The target is thiamine-phosphate synthase, with the sequence: MREKLNLSLYLVTDRTNVADEEKFLTKIEEAIKGGVTLVQLREKNISTKEYIDLAKKVKIICDQFDVPLLIDDRIDVCLASDCAGVHLGDEDMEIKDARRILGDDYIIGATAKSVDRAIQCEKEGADYLGVGAIYPTKTHVKTKITSVDTLRDINNSISIKTVAIGGLNEDNMDVLKSSGASGIAVVRALMNDDNPQEKAHRLLEKSKQILELR

The starting nanobody, numbered sequentially along its chain, was: QLQLVESGGGLVQPGGSLRLSCEASGFTISDYSNGWYRQAPGKQRELVAFINRRGRRSYADSVKGRFTISRDNAKNTVYLQMNSLRPEDTAIYYCAKPGEILSGDRWRRDLYWGKGTPVTVSS

Predicted structure:
Amino acid sequence: MREKLNLSLYLVTDRTNVADEEKFLTKIEEAIKGGVTLVQLREKNISTKEYIDLAKKVKIICDQFDVPLLIDDRIDVCLASDCAGVHLGDEDMEIKDARRILGDDYIIGATAKSVDRAIQCEKEGADYLGVGAIYPTKTHVKTKITSVDTLRDINNSISIKTVAIGGLNEDNMDVLKSSGASGIAVVRALMNDDNPQEKAHRLLEKSKQILELR
Amino acid sequence: QLQLVESGGGLVQPGGSLRLSCEASGFTISDYSNGWYRQAPGKQRELVAFINRRGRRSYADSVKGRFTISRDNAKNTVYLQMNSLRPEDTAIYYCAKPGEILSGDRWRRDLYWGKGTPVTVSS
């Protein structure tokens, strides 16, 4: 059900500062109870078998609340764990190839940092775009900063939805006003918070207010 | 008024079969994912079987090959077919869906539960 994707508060996971798998899964569940609308499982440097096993555990939580679970990069992990789709960065599989493999029933998100890339992603079959980093972030210290003006230009050039990502929190997202984004994506704002349920609530309410979401 | 009403539980011998029903009212059941859960005395409630909005099914390892979840959209009902029942399947069975979207003072999202239907498998 690609046309009903809710981007209002998009959690991208990170295990770096989470003590164990049980706490990791608990944080995701608490964030969902607080208002997360979409989850991306993002793992680097683990085996395919471990990634699939973790995806299945996260999927159980997400499915209980009707929150789609996307897999970062790995189409094979997405298919093997029966997740809702994937998110593809610039160095990952071409979007048109991913669409051909996955067909029309899976969600494909893509990273875009320019208008030209955004138009290409839409043409190739992306369902939404992640646009960032809006602010410097420790999650991807090498990522290039993408201005809110560029985000606005992207939104004016395409018909699919965008989500703003990169260093966002409730104290700095006011710049996104009138950007046209349909939501925000966060990593450490939730994964490093001791009370992710309450934090997710505050982030969701702020996102709705600033972006004028329903 | 939103309701989930389970039925079809009862007493059955090991190896027998039961079909549980969960009838929804006040909402369209196919708009949500649906799950069957069970709670044995003194145990935590556990997910048994699940069907998402796209019709994809999953099962707890303990029931794979014996239980089948299905949905009849015309009847607004989710079913759990339980075959080859064992004494350890004895529990109160609940169906559930995601709760409504958070708003105002009710900002928490939680599961919406039926009242449950008891299943006893006695040797």

Every structure and outcome described here is a model's prediction, not an experimental measurement.

## Design 1: S33T+P98M

In silico, S33T+P98M sharply lowered affinity for the target. In the starting design, the first template, S33 of the binder's CDR1 loop hydrogen-bonded to target D66, while P98 of CDR3 lay against target F65 and D66. The variant could not be placed reliably on the target. Both new side chains are larger and may have crowded this patch, though their effects could not be separated.

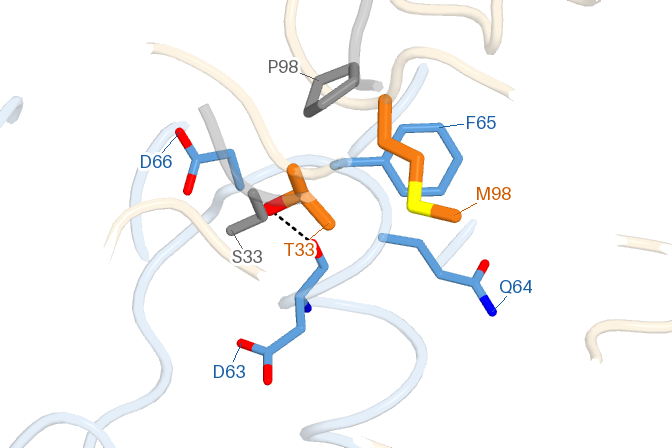
S33T+P98M beside target D63, Q64, F65 and D66, with old side chains in gray, new ones in orange and target residues in blue. The close-ups each come from a single predicted structure, whose polar contacts are dashed; the text follows the consensus of the predictions, so the two can differ.

## Design 2: R108Y

For the binder carrying R108Y, predicted association with the target was favored over the template's. R108, in CDR3, had only grazed target K33 and Q197, whereas tyrosine rested against Q197 and hydrogen-bonded to target E198. An aromatic ring may suit this spot better than a flexible, positive side chain next to a lysine. This design became the template.

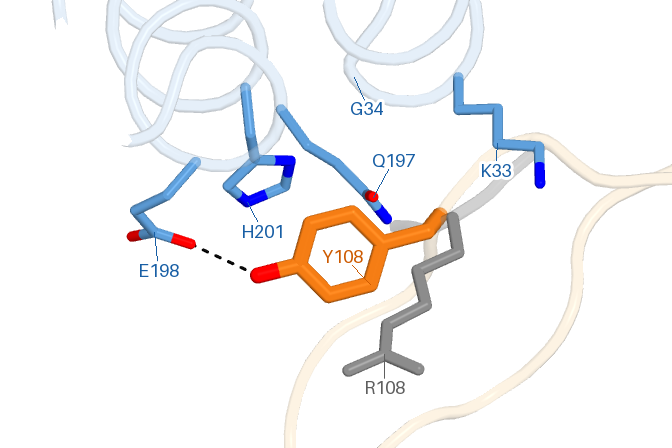
R108Y with target K33, Q197, E198 and H201.

## Design 3: S33K+P98Y

Modelled binding under S33K+P98Y was severely impaired. In the template, binder S33 hydrogen-bonded to target D66 and the backbone of D63, and binder P98 leaned on target F65. No dependable complex emerged after the changes. A lysine near aspartates looks attractive on charge alone, but there may have been too little room for it, the tyrosine or both.

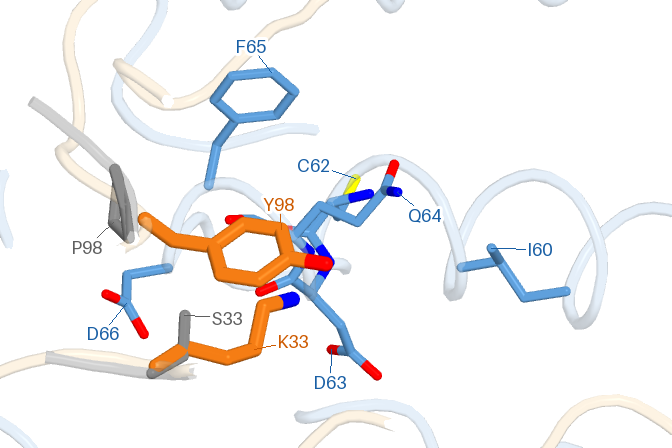
S33K+P98Y laid onto the template's pose, near target D63, Q64, F65 and D66.

## Design 4: P98I+W107F

With P98I+W107F, the binder was predicted to bind less tightly. Isoleucine extended position 98's contact from target F65 to Q64 and D66, while CDR3 residue 107 only brushed target H201 with either ring. Elsewhere, binder Y108 gained contact with target G34, and binder R56 stopped packing against target D82. Touching more residues at one position did not make a better design, and neither change was kept.

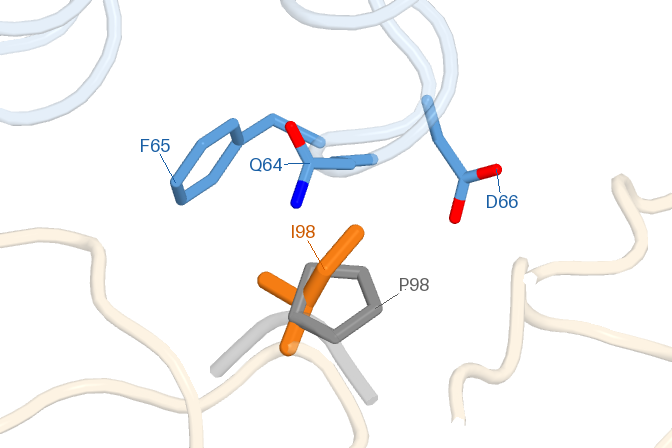
P98I with target Q64, F65 and D66.

## Design 5: S33Y+R54M

S33Y+R54M greatly reduced computed affinity. The changes replaced the serine bonded to target D63 and D66, along with a CDR2 arginine that lay against target E3, and left the binder's placement uncertain. This was the third larger residue at position 33 to appear in a much poorer design. That suggested a cramped site, although each had come with a second change.

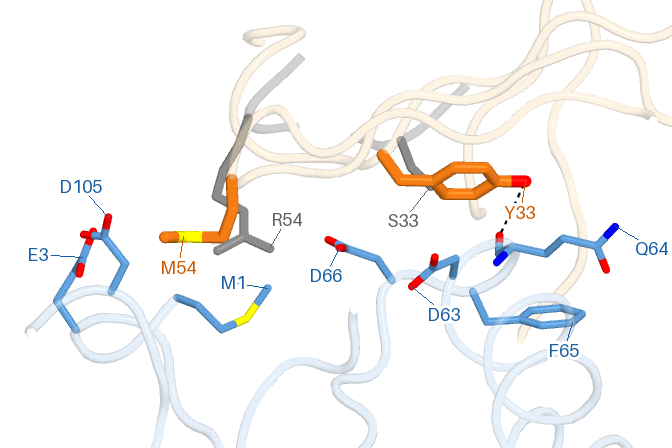
S33Y+R54M with target E3, D63, D66 and D105.

## Design 6: L111F

For the binder carrying L111F, predicted association was on par with the template's. L111, in CDR3, sat against target F65, and phenylalanine reached Q64 as well. Binder L47 also picked up contact with target Q64, and binder F50 with target I60. The position seemed to accept either hydrophobic side chain, but the extra contacts brought no clear benefit, so leucine stayed.

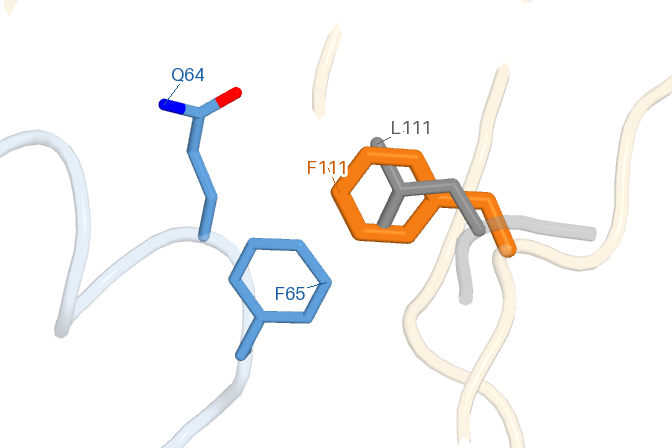
L111F beside target Q64 and F65.

## Design 7: R109S

Binding under R109S was predicted to be badly impaired. From CDR3, R109 had hydrogen-bonded to the backbone of target I32 and V36, packed against I32, K33 and F65, and made a main-chain hydrogen bond with K33. With serine, no convincing binding arrangement remained. Because this change came alone, the loss could be assigned to it. Serine is probably too short to replace an arginine that both covers surface and reaches backbone oxygens.

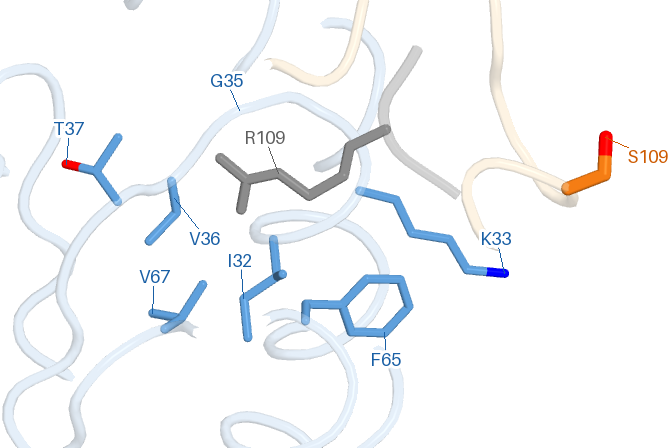
R109S laid onto the template's pose, with target I32, K33, V36 and F65.

## Design 8: R106Y+D110E

With R106Y+D110E, the modelled binder appeared to hold the target about as tightly as before. In CDR3, tyrosine gave up R106's salt bridge to target E198 but still lay against target H201. Glutamate, one carbon longer than aspartate, kept position 110's salt bridge to target K33. The bridge to E198 therefore looked dispensable, at least in this pairing. The template was unchanged.

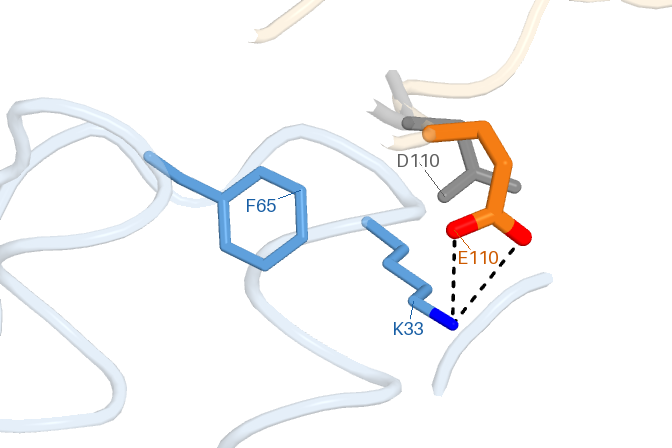
D110E with target K33 and F65.

## Design 9: R54Y+R106N

In silico, R54Y+R106N caused a large drop in affinity. Binder R54 had contacted target E3, and binder R106 had engaged target E198 and H201; the variant had no trustworthy fit. Both changes removed positive charge near acidic residues. Since design 8 had tolerated a neutral residue at 106, likelier explanations were the change at 54, asparagine's smaller surface for packing against H201, or both.

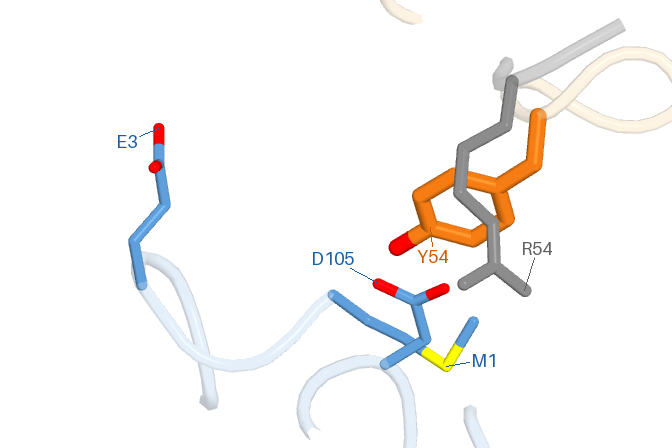
R54Y near target M1, E3 and D105.

## Design 10: Y108H

For the binder carrying Y108H, computed association roughly matched the template's. Histidine lost tyrosine's hydrogen bond to target E198 and only skimmed target K33 and Q197. This put design 2 in a different light: its gain may have owed more to exchanging arginine for a largely neutral ring than to that particular hydrogen bond. Tyrosine was retained.

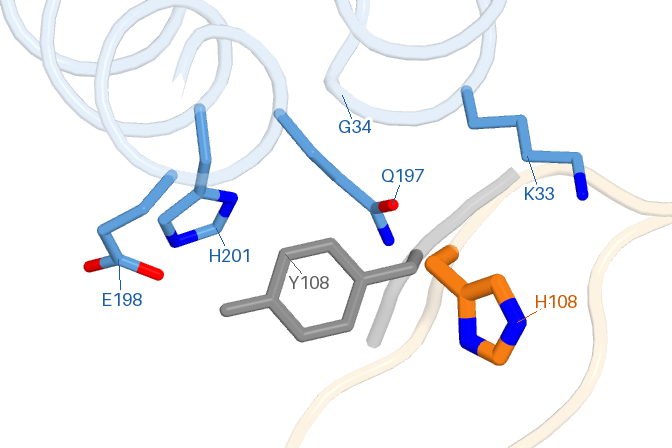
Y108H with target K33, Q197, E198 and H201.

## Design 11: S103I

Predicted binding under S103I was improved. S103, in CDR3, had no lasting contact with the target, and isoleucine made only glancing contact with target Q197. So slight a touch hardly explained the gain, though a branched side chain might have helped settle the loop. S103I joined R108Y in the template.

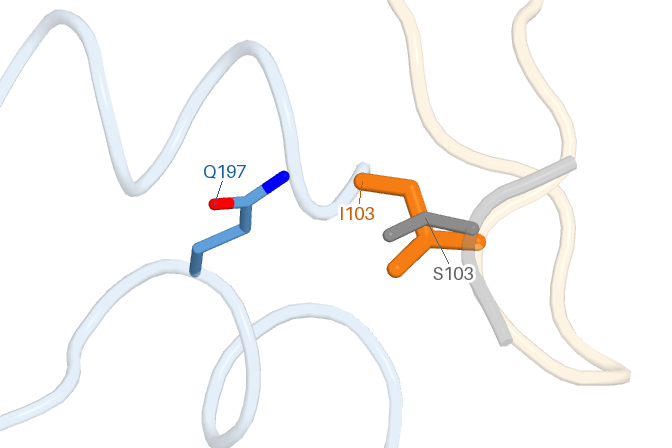
S103I near target Q197.

## Design 12: R53Y+L111W

With R53Y+L111W, the binder was expected to bind far less tightly. R53, in CDR2, had packed against target D66 and formed a salt bridge with it, while binder L111 had rested on target F65. The new residues could not be positioned with confidence. Tyrosine cannot supply the charge pairing, and tryptophan may have exceeded the space that accepted phenylalanine, so either could have been responsible.

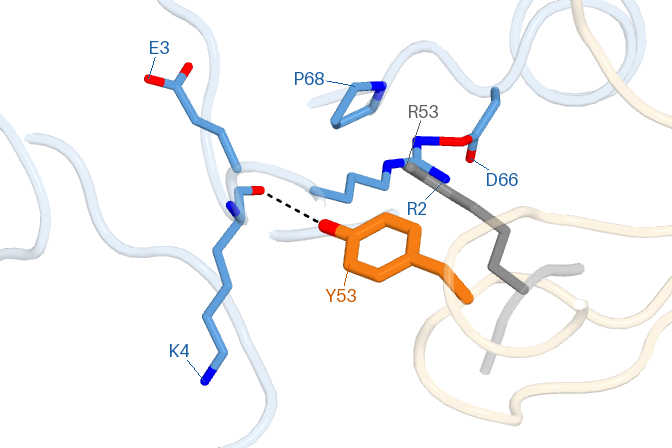
R53Y with target E3, K4, D66 and P68.

## Design 13: R106P+D110E

R106P+D110E steeply lowered computed affinity. The template's salt bridges, from binder R106 to target E198 and from binder D110 to target K33, gave way to an ill-defined complex. D110E had been tolerated alongside tyrosine in design 8, so suspicion fell mainly on proline. It restricts the backbone and may have bent CDR3 out of shape, besides offering little reach toward target H201.

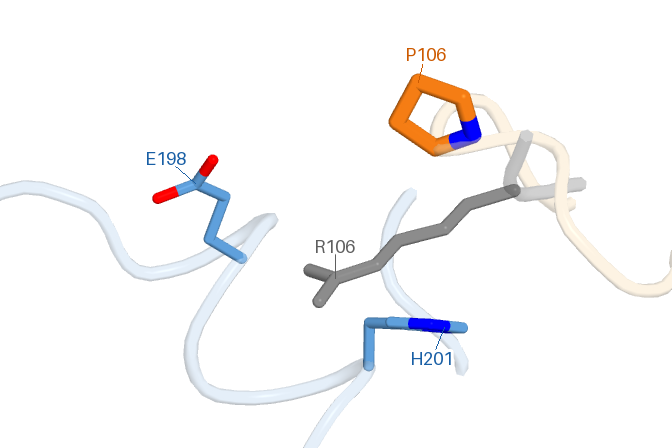
R106P beside target E198 and H201.

## Design 14: P98E+R106K

For the binder carrying P98E+R106K, predicted association was strongly disfavored relative to the template's. Binder P98 had lain against target F65, and binder R106 had engaged target E198 and H201, but no reliable contacts could be read for their replacements. Lysine preserves arginine's charge, whereas glutamate would put a negative charge beside the target's nonpolar F65 and acidic D66. P98E was thus the more plausible cause, though it was not tested alone.

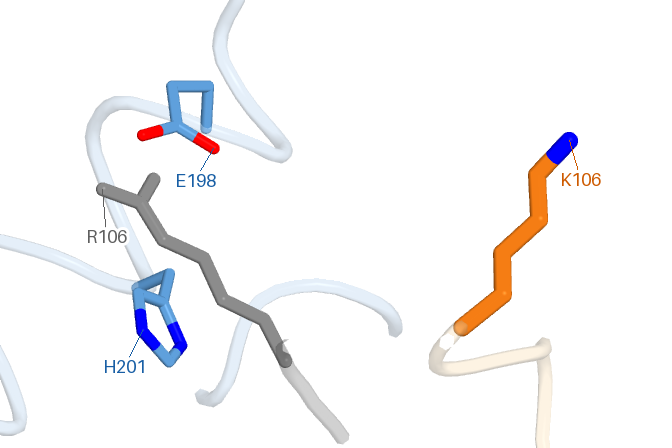
R106K laid onto the template's pose, with target E198 and H201.

## Design 15: N34S+S58T

Modelled binding under N34S+S58T was improved. Residue 34, in CDR1, made no persistent contact before or after. In CDR2, S58 had also lacked a steady partner, but threonine, with its extra methyl group, packed against target I60.

Nearby, binder F50 also met I60, binder N52 hydrogen-bonded to target D63, and binder R54 formed a salt bridge with target D82, while binder R109 lost contact with target G35. The pair may have seated CDR2 more snugly, and both changes entered the template.

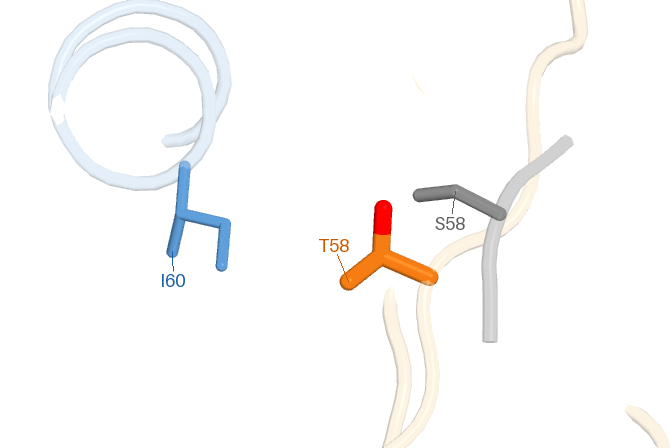
S58T beside target I60.

## Design 16: L102S

With L102S, the binder was predicted to hold the target less tightly. Neither leucine nor serine at this CDR3 position touched the target consistently, so the contacts offered no explanation. Leucine may have supported the loop through hydrophobic packing within the binder, and it stayed in the template.

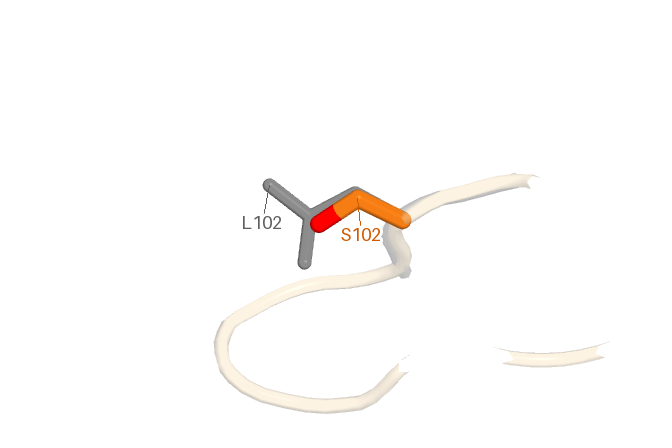
L102S, with no target residue close enough to be drawn.

## Design 17: Y32L

In silico, Y32L lowered affinity for the target. Both side chains at this CDR1 position only brushed target D66, and the losses appeared elsewhere. Binder S33 lost a hydrogen bond to the backbone of target Q64, binder R54 its salt bridge to target D82, and binder P98 its contact with D66. The tyrosine may have braced the loops that made those contacts, and it was kept.

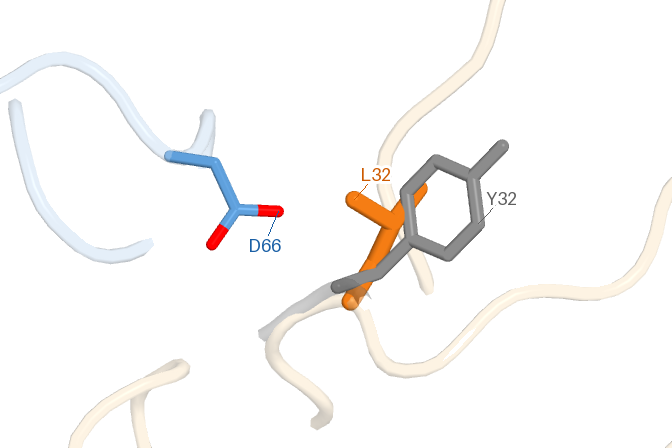
Y32L near target D66.

## Design 18: R57L+W107R

For the binder carrying R57L+W107R, computed association was favored over the template's. Residue 57, in CDR2, had no regular contact in either form, and residue 107 remained at the fringe of target H201. Binder R53 even lost its salt bridge to target D66, and binder R109 its packing against target F65. The contacts did not account for the gain, and neither change could be credited alone. Both were carried forward.

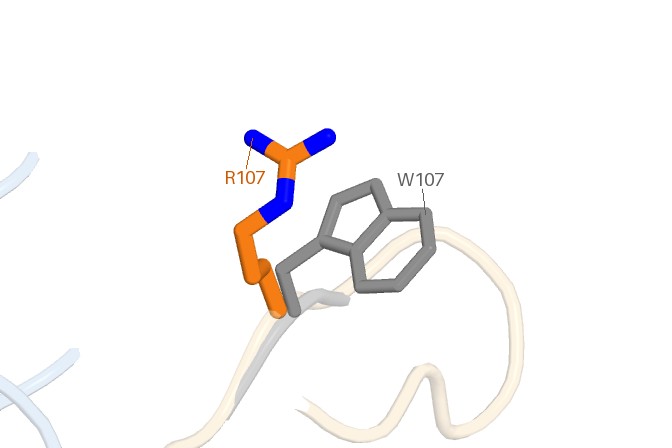
W107R, with no target residue near enough to be shown.

## The final design

Design 18 was the best overall, carrying N34S+R57L+S58T+S103I+W107R+R108Y. It was predicted to bind far better than the starting design, and its interface was modelled with confidence.

Its sequence was: QLQLVESGGGLVQPGGSLRLSCEASGFTISDYSSGWYRQAPGKQRELVAFINRRGRLTYADSVKGRFTISRDNAKNTVYLQMNSLRPEDTAIYYCAKPGEILIGDRRYRDLYWGKGTPVTVSS

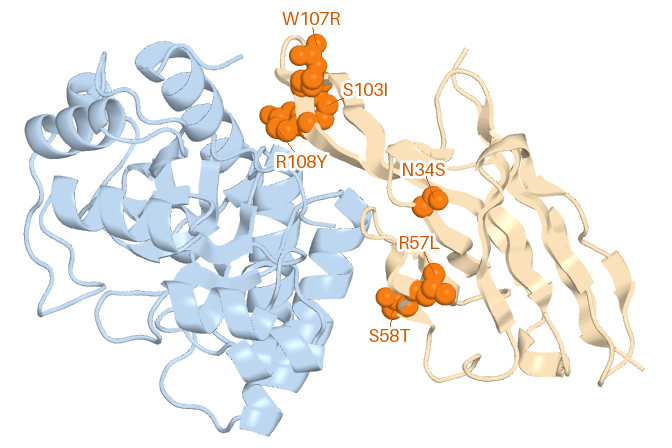
The whole final complex, with the target in pale blue, the binder in pale orange and side chains that differ from the start as orange spheres.

## What this target wants from a binder

The predictions favored a close fit to the target's D63 to D66 stretch, where a helix runs into a loop. Binder S33, Y37 and N52 supplied hydrogen bonds there, while F50, R53, P98 and L111 supplied packing. A small hydroxyl at 33 and a compact proline at 98 looked safest, since every design that enlarged either fared worse, though always with two changes at once. Position 111 accepted leucine or phenylalanine.

The clearest single requirement was binder R109, reaching the backbone of target I32 and V36. Around it, the predictions favored an acidic residue at 110 for target K33, arginine or tyrosine at 106 against target H201, and tyrosine or histidine at 108 near target Q197. In CDR2, the best design set R54 and R56 against the target's acidic D82 and T58 against its hydrophobic I60. Binder residues with little direct contact mattered too: tyrosine was preferred at 32, leucine at 102 and isoleucine at 103.

The predictions argued against adding bulk or charge at binder positions 33 and 98, shortening R109 or L102 to serine, and placing proline at 106. With less certainty, because the changes were paired, they also discouraged replacing R53 or R54, or using asparagine at 106 or tryptophan at 111.